# Engineering an Antibody Fv Against a Cadmium Efflux System Accessory Protein

An isoleucine at the end of a helix, just ahead of a charged loop, marked this binding site as a hydrophobic landmark in largely polar surroundings. It belonged to the target, a cadmium efflux system accessory protein from a hydrothermal vent metagenome.

Target sequence: MTVKTEKIEDVCETVFTDEKAVAYVRSRLSDEPKTHRIAEIFKALADPTRIRVIEALSIKELCVCDLSNLLGMTQSAISHQLRILRQNAILKYRKEGRIVYYSLDDEHVSGLLSSVSSHVSHRRRW

Starting antibody Fv: VH: QVQLQQPGAEVVKPGASVRLSCKASGYGFAYHHMNWVKQRPGQGLEWIGNIHPRASYINHNEKFKSKATLTADTSSSTAYMQLSSLTSDDSAVYYCARQLGTMSPIGYWGQGTTLTVSS VL: DVQMTQSPASLSVSVGETVTITCRASENINNYLAWYQQKQGKSPQLLVYAASKLAAGVPSRFSGSGSGTQYSLKINSLQSEDFGSYYCQHYSSDTMTFGSGTKLEIK

Modelled complex:
Amino acid sequence: MTVKTEKIEDVCETVFTDEKAVAYVRSRLSDEPKTHRIAEIFKALADPTRIRVIEALSIKELCVCDLSNLLGMTQSAISHQLRILRQNAILKYRKEGRIVYYSLDDEHVSGLLSSVSSHVSHRRRW
Amino acid sequence: QVQLQQPGAEVVKPGASVRLSCKASGYGFAYHHMNWVKQRPGQGLEWIGNIHPRASYINHNEKFKSKATLTADTSSSTAYMQLSSLTSDDSAVYYCARQLGTMSPIGYWGQGTTLTVSS
Amino acid sequence: DVQMTQSPASLSVSVGETVTITCRASENINNYLAWYQQKQGKSPQLLVYAASKLAAGVPSRFSGSGSGTQYSLKINSLQSEDFGSYYCQHYSSDTMTFGSGTKLEIK
Repeated sequence: MTVKTEKIEDVCETVFTDEKAVAYVRSRLSDEPKTHRIAEIFKALADPTRIRVIEALSIKELCVCDLSNLLGMTQSAISHQLRILRQNAILKYRKEGRIVYYSLDDEHVSGLLSSVSSHVSHRRRW
Repeated sequence: QVQLQQPGAEVVKPGASVRLSCKASGYGFAYHHMNWVKQRPGQGLEWIGNIHPRASYINHNEKFKSKATLTADTSSSTAYMQLSSLTSDDSAVYYCARQLGTMSPIGYWGQGTTLTVSS
Repeated sequence: DVQMTQSPASLSVSVGETVTITCRASENINNYLAWYQQKQGKSPQLLVYAASKLAAGVPSRFSGSGSGTQYSLKINSLQSEDFGSYYCQHYSSDTMTFGSGTKLEIK
């Protein structure tokens, strides 16, 4: 039995366009500002350290010192990560005296984390 | 669509224990705190505690710390509360309720289980 | 431990009137305050969170306000479907505390 996996070229070998389908789909796409905003959120999430921060904050509200200790990173490094997440409206914060506590901004980030974690855990069989 | 399914009623004898269930669907169960709330007939709402299902991170109202045990099974998307040493004071409606995130309110409620502790 | 004092305990009002329900916290709760409506025989439903933000689908006749230790829920032009019980709640990562509730009866 010889089954050889061939490389798939991501190009059309014959130019044939279903113009009605393309027009329909074009009219349903998000506009450029919205698409850009969505991409920036995914870029903010595309980092293992920031994912660990988000996971921790899904469990409990924490300050920079807590996260620094938890992740074994300097407070400066953690503050940098928190700024990236906060600028993308992924985190919210409150002040209690001189301490700033962080938590997730709303339910959606936890929902994304849950979906991706579930996907990673359920590898397809073949 | 978020749904929290609870049995409608449970009848138990004084001194026994009971395990109330809350089956979740329509969202990522593992990463959202599940809360339990007590309401005696004609009375207000009383928070019992919550659990983060994946981390098994549990917070209790001190009043219920020895009365209620919170667990979760992420494989079945089901939260549980066991109430021990039941008395007539435990007769109430018990809601499970999904928190929208840390430092966020409860956003979704089950329909409640009516627990009757009767001789 | 945050304690919530809610008033009044009950209120009888006519359709079309404006109602204000108040909630006082024993300490500053930094706008981590929600309001819930519970109709007879039903589960509670979120109306307001973060002291003043309306939950999705909640009519604009409902509004929340306040800061620090003093918070209010206002219902303008009361409708017949607004009768029931109302609860304030302080929420945090580790604890939640409900007010004692306000029963709103429409006459």

All structures here were predicted, and the binding outcomes were computed from them rather than measured. Residues are numbered sequentially along each chain, not by an antibody convention.

In the starting design, heavy His33, His52, Ala55 and Tyr57 surrounded that isoleucine, target Ile59. Heavy Tyr31 lay across the target's helices, while CDR-H3 reached target Glu61, Lys92 and Glu107. Light Tyr32 rested against target Arg94, and light Asp94 paired with target Lys60. Each variant was built on the best design so far, called the baseline, and compared with it.

## Variant 1

The predicted verdict on heavy Met103Arg was improved binding. In CDR-H3, methionine had contacted target Glu61 and Ser103 and made a backbone hydrogen bond to target Lys92. Arginine kept that bond and added a salt bridge to Glu61, which probably outweighed its closeness to the positive target Arg94. This variant became the baseline.

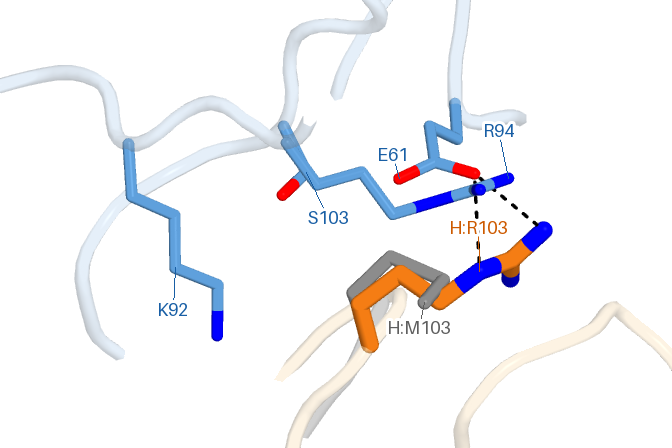
Heavy Met103Arg, with the old side chain in gray, the new one in orange, and target Glu61, Lys92, Arg94 and Ser103 in blue. These views use one predicted model apiece and draw its polar contacts as dashes; the text counts only contacts that most of the models share.

## Variant 2

The heavy Tyr31His/Tyr57His substitutions greatly reduced predicted affinity. Tyr31, in CDR-H1, had covered target Glu55, Leu113 and Ser114 and hydrogen-bonded to Ser117. Tyr57, in CDR-H2, had lain against target Ile59 and hydrogen-bonded to Lys60. The smaller histidines may have covered these surfaces poorly, but the complex could not be modelled reliably, and neither mutation could be blamed alone. Both were discarded.

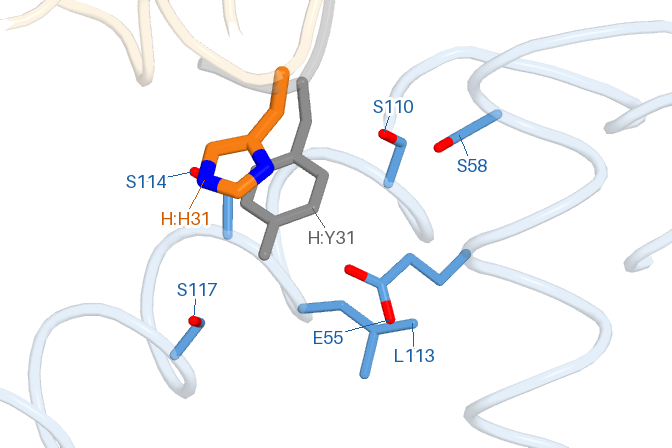
Heavy Tyr31His near target Glu55, Leu113, Ser114 and Ser117.

## Variant 3

With heavy Tyr57Pro, predicted binding suffered severely. Proline offered neither a broad ring for target Ile59 nor a hydroxyl for target Lys60, and it may also have distorted CDR-H2. No dependable binding geometry emerged to confirm this, and the baseline stood.

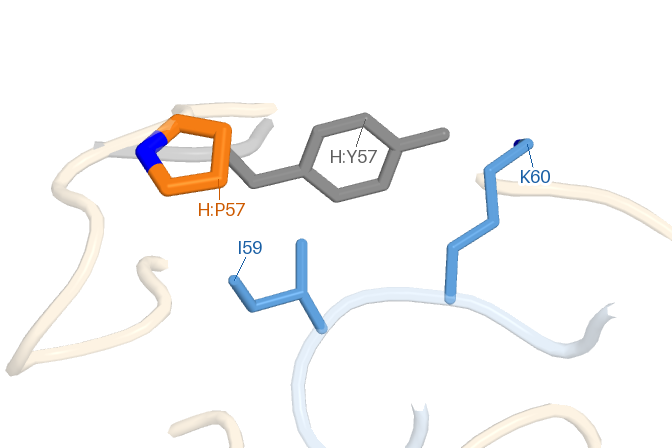
Heavy Tyr57Pro beside target Ile59 and Lys60.

## Variant 4

Heavy Ala55Pro gave a worse predicted binder. Like alanine, proline touched target Ile59, but the salt bridge from heavy Arg54 to target Glu55 disappeared, as did the hydrogen bond from heavy Ser104 to target Lys92. Proline's constrained backbone may have shifted how CDR-H2 sat on the target. Alanine was kept.

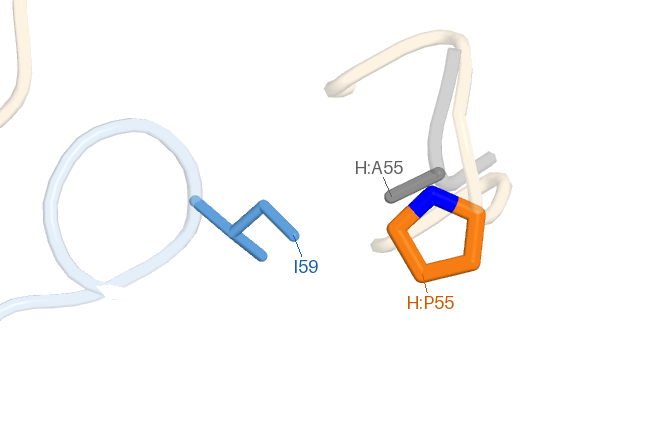
Heavy Ala55Pro beside target Ile59.

## Variant 5

The computed verdict on heavy Tyr31His/light Tyr32Ser was sharply reduced binding. The heavy tyrosine had covered the helical patch around target Leu113, and the light one, in CDR-L1, had leaned on target Arg94. Shrinking both plausibly removed useful surface, although the model was too uncertain to show new contacts. Neither mutation was carried forward.

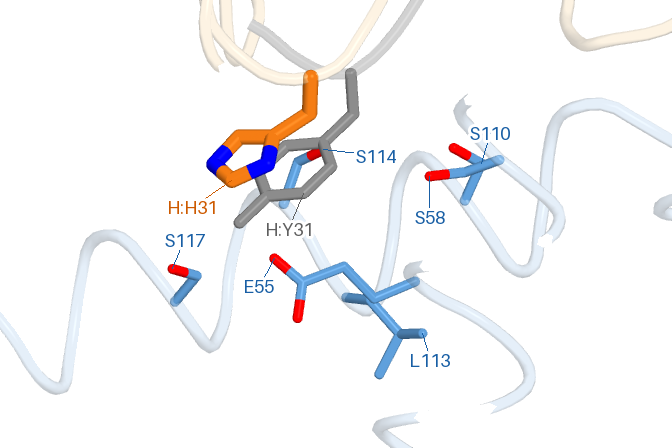
Heavy Tyr31His facing target Glu55, Leu113, Ser114 and Ser117.

## Variant 6

The heavy His52Ile/Arg103His pair greatly lowered predicted affinity. His52, in CDR-H2, had touched target Ile59 and hydrogen-bonded to Ser58, a bond that isoleucine's side chain cannot make. At heavy 103, a shorter and mostly neutral histidine was unlikely to preserve the salt bridge to target Glu61. Without a trustworthy structure, both explanations remained conjecture. The baseline was retained.

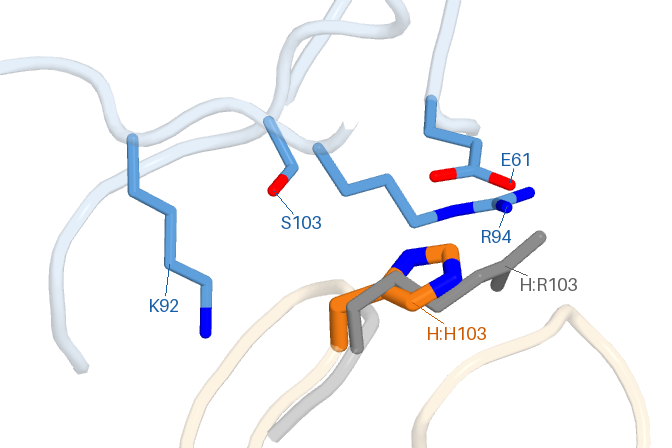
Heavy Arg103His among target Glu61, Lys92, Arg94 and Ser103.

## Variant 7

In the case of heavy Tyr31Asp, modelled binding suffered. Aspartate touched and hydrogen-bonded to target Ser114 but gave up tyrosine's contacts with target Glu55, Leu113 and Ser117. A small acid seemed a poor match for a broad patch containing a leucine and another acid. Tyrosine stayed.

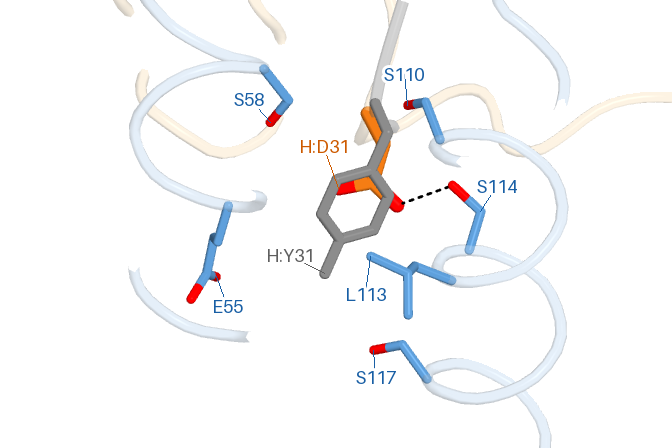
Heavy Tyr31Asp near target Glu55, Leu113, Ser114 and Ser117.

## Variant 8

Heavy Tyr31Trp/Thr102Ala made a better predicted binder. Tryptophan still covered target Glu55, Leu113 and Ser114, but no longer reached Ser117. In CDR-H3, alanine remained against target Lys60 while losing threonine's hydrogen bond to the backbone of target Leu57. Elsewhere, light Tyr32 gained contact with target Lys92, and heavy Arg98 lost its salt bridge to target Glu107. These contacts did not readily explain the gain. Both mutations entered the baseline.

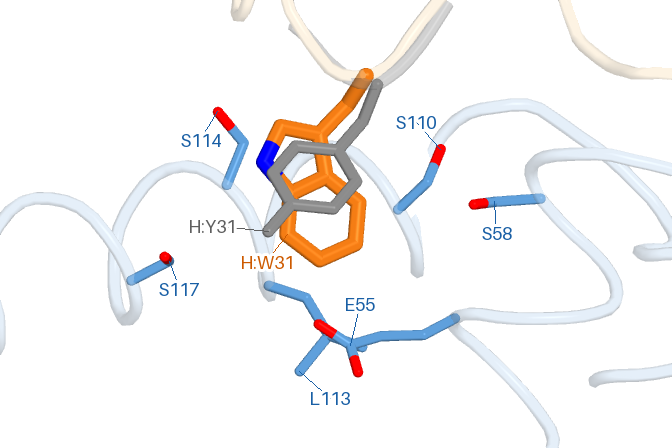
Heavy Tyr31Trp near target Glu55, Leu113, Ser114 and Ser117.

## Variant 9

The predicted verdict on heavy Arg54Tyr/Leu100Ile was much weaker binding. Arg54, in CDR-H2, had formed a salt bridge with target Glu55, which tyrosine only grazed. In CDR-H3, isoleucine contacted target Glu107 as leucine had. The lost charge pair was the likelier cause, though it was not tested separately. Both mutations were dropped.

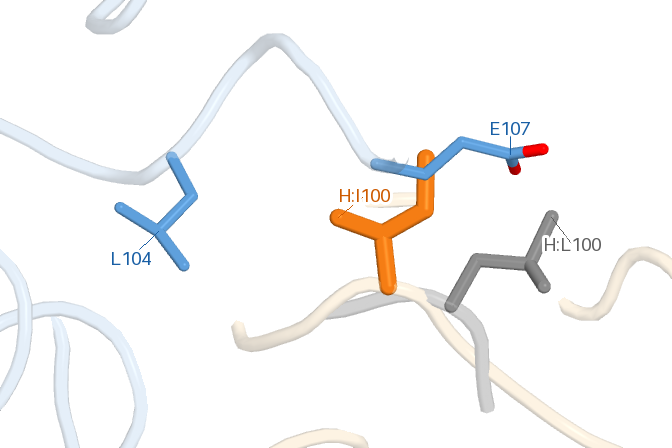
Heavy Leu100Ile beside target Leu104 and Glu107.

## Variant 10

The heavy Arg98Tyr/Leu100Lys substitutions steeply reduced computed affinity. At heavy 98, in CDR-H3, both old and new side chains merely brushed target Glu107. Lysine went beyond leucine's contact with Glu107, reaching target Asp105 and Asp106 and forming salt bridges with Asp105 and Glu107. However, the antibody shifted on the target, and heavy Ala102 left target Lys60. The new charge pairs may have come at the expense of overall fit. The baseline held.

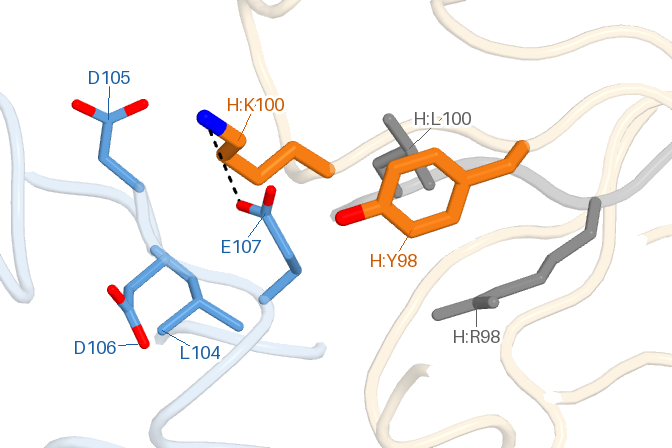
Heavy Arg98Tyr/Leu100Lys with target Leu104, Asp105, Asp106 and Glu107.

## Variant 11

With the reversion heavy Trp31Tyr, predicted binding was essentially unaffected. Tyrosine covered target Glu55, Leu113 and Ser114, as tryptophan had, and also touched Ser117. Either large aromatic ring evidently served, which suggested that heavy Thr102Ala had supplied the gain in variant 8. The baseline kept tryptophan.

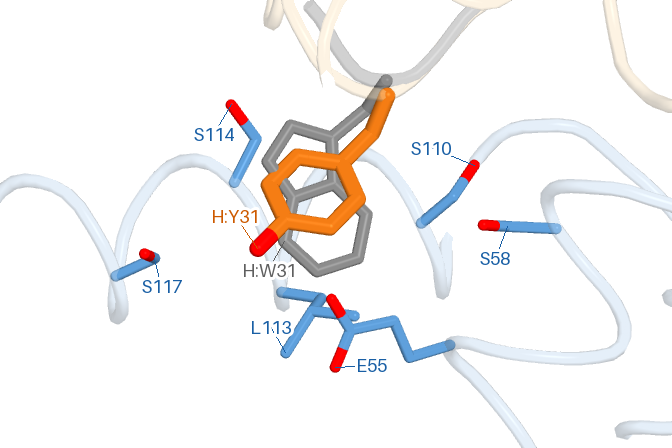
Heavy Trp31Tyr near target Glu55, Leu113, Ser114 and Ser117.

## Variant 12

Heavy Tyr57Asp produced a far worse predicted binder. Aspartate still touched target Ile59 and replaced the hydrogen bond to target Lys60 with a salt bridge. Meanwhile, heavy His33 lost its hydrogen bond to the Ile59 backbone, and heavy Arg103 lost its backbone bond to target Lys92. Together with the proline result, this implied that the ring helped seat the antibody. Tyrosine was retained.

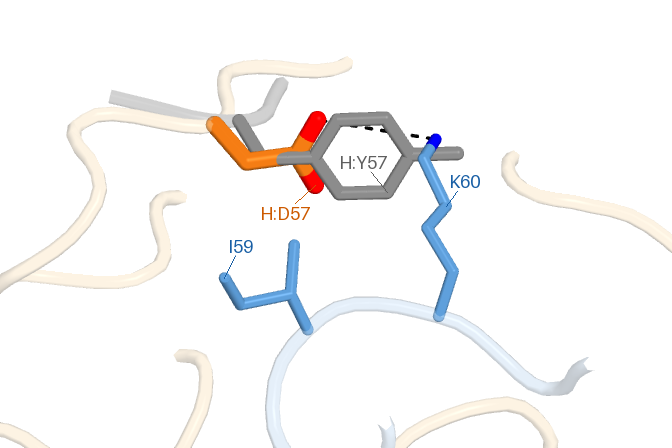
Heavy Tyr57Asp beside target Ile59 and Lys60.

## Variant 13

The modelled verdict on heavy His33Met/light Tyr32His was greatly reduced binding. Heavy His33, in CDR-H1, had hydrogen-bonded to the backbone of target Ile59, a role ill suited to methionine. Light Tyr32 had rested against target Lys92 and Arg94. The variant could not be placed on the target with any assurance, so the cause stayed unresolved. Neither mutation was kept.

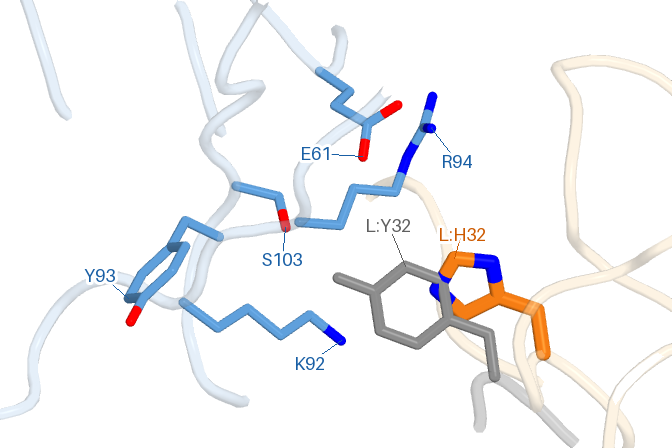
Light Tyr32His near target Glu61, Lys92, Tyr93 and Arg94.

## Variant 14

The heavy Trp31Ser/light Tyr32Asp combination severely weakened predicted affinity. It removed one aromatic ring from the patch around target Leu113 and another from target Lys92 and Arg94. Aspartate might have complemented those basic residues, but no credible arrangement of the complex was found. Lost aromatic surface was a plausible cause, and the baseline remained.

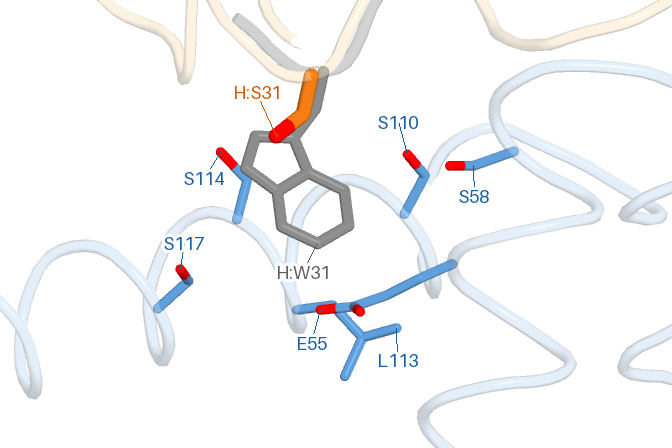
Heavy Trp31Ser near target Glu55, Leu113, Ser114 and Ser117.

## Variant 15

With heavy His32Phe, predicted binding improved. In the baseline, this CDR-H1 histidine had only skimmed target Glu107, Ser110 and Gly111. Phenylalanine settled against them, and heavy Arg98 regained its salt bridge to Glu107. The larger, nonpolar ring probably fitted the shallow surface left by glycine in the helix. This variant became the baseline.

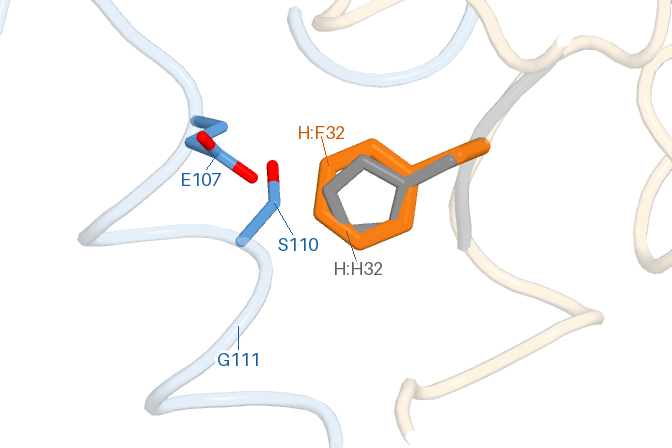
Heavy His32Phe beside target Glu107, Ser110 and Gly111.

## Variant 16

Heavy Ala55Gln yielded a much poorer predicted binder. Glutamine contacted target Ile59 as alanine had, and the contacts offered no clear explanation. Since proline had also fared worse, this position may have suited a small side chain on an unconstrained backbone. Alanine stayed.

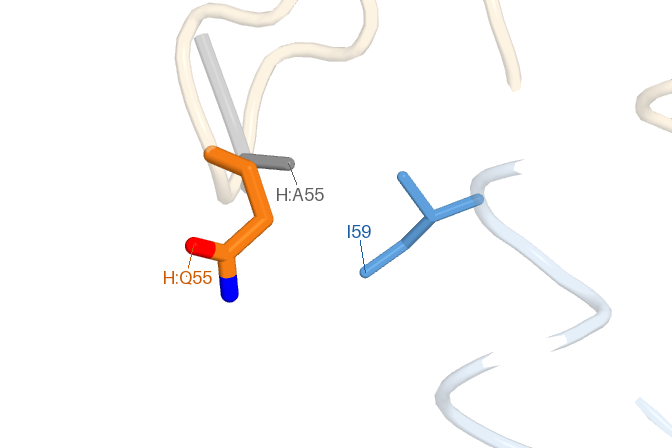
Heavy Ala55Gln beside target Ile59.

## Variant 17

The computed verdict on heavy Ser104Tyr was far weaker binding. This CDR-H3 serine had hydrogen-bonded to target Lys92. Tyrosine instead lay against target Lys92, Asp105 and Asp106 and bonded to the aspartates' backbone. However, heavy Phe32 and Arg98 lost their interactions with target Glu107, and light Asn30 left target Arg94. The bulky ring seemingly won local contacts by displacing others, and it was not kept.

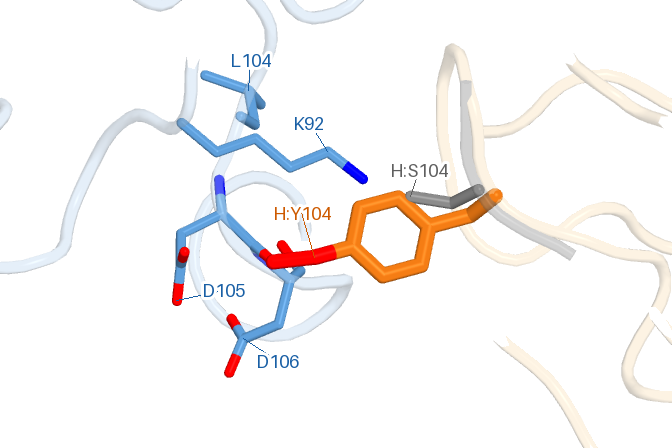
Heavy Ser104Tyr among target Lys92, Leu104, Asp105 and Asp106.

## The final design

Variant 15 was the best overall, carrying heavy Tyr31Trp/His32Phe/Thr102Ala/Met103Arg with an unchanged light chain. It was predicted to bind far better than the starting design, although its modelled interface warranted only moderate confidence.

Final sequence: VH: QVQLQQPGAEVVKPGASVRLSCKASGYGFAWFHMNWVKQRPGQGLEWIGNIHPRASYINHNEKFKSKATLTADTSSSTAYMQLSSLTSDDSAVYYCARQLGARSPIGYWGQGTTLTVSS VL: DVQMTQSPASLSVSVGETVTITCRASENINNYLAWYQQKQGKSPQLLVYAASKLAAGVPSRFSGSGSGTQYSLKINSLQSEDFGSYYCQHYSSDTMTFGSGTKLEIK

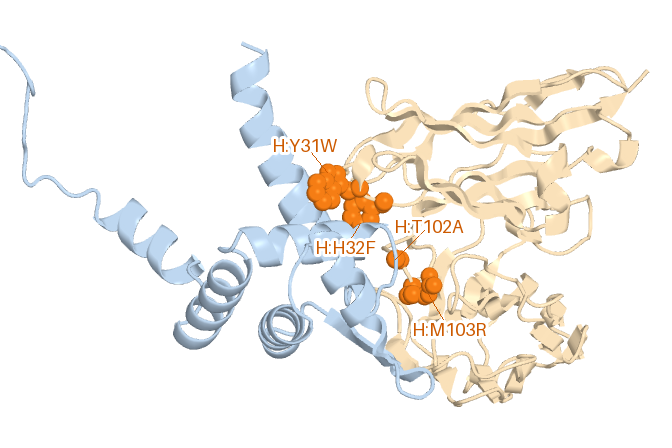
The whole final complex, with the target in pale blue, the binder in pale orange, and side chains that differ from the start as orange spheres.

## What the target wanted from a binder

On the target's helices, the predictions favored aromatic cover: tryptophan or tyrosine at heavy 31 over target Leu113, and phenylalanine at heavy 32 over target Gly111. Around target Ile59, they favored a small alanine at heavy 55 and tyrosine at heavy 57. In CDR-H3, they preferred arginine at heavy 103 opposite target Glu61, a compact serine at heavy 104 beside target Lys92 and, by inference, alanine at heavy 102.

Heavy His33, His52, Arg54, Arg98 and Leu100 and light Tyr32 also seemed worth preserving, with the arginines answering target Glu55 and Glu107. The evidence was weaker here, because each had been changed only alongside another mutation.

The predictions disfavored proline at heavy 55 or 57, added bulk at heavy 55 or 104, and small or acidic replacements for the large aromatic residues. New salt bridges and hydrogen bonds were not enough to improve predicted binding when the surrounding fit was lost.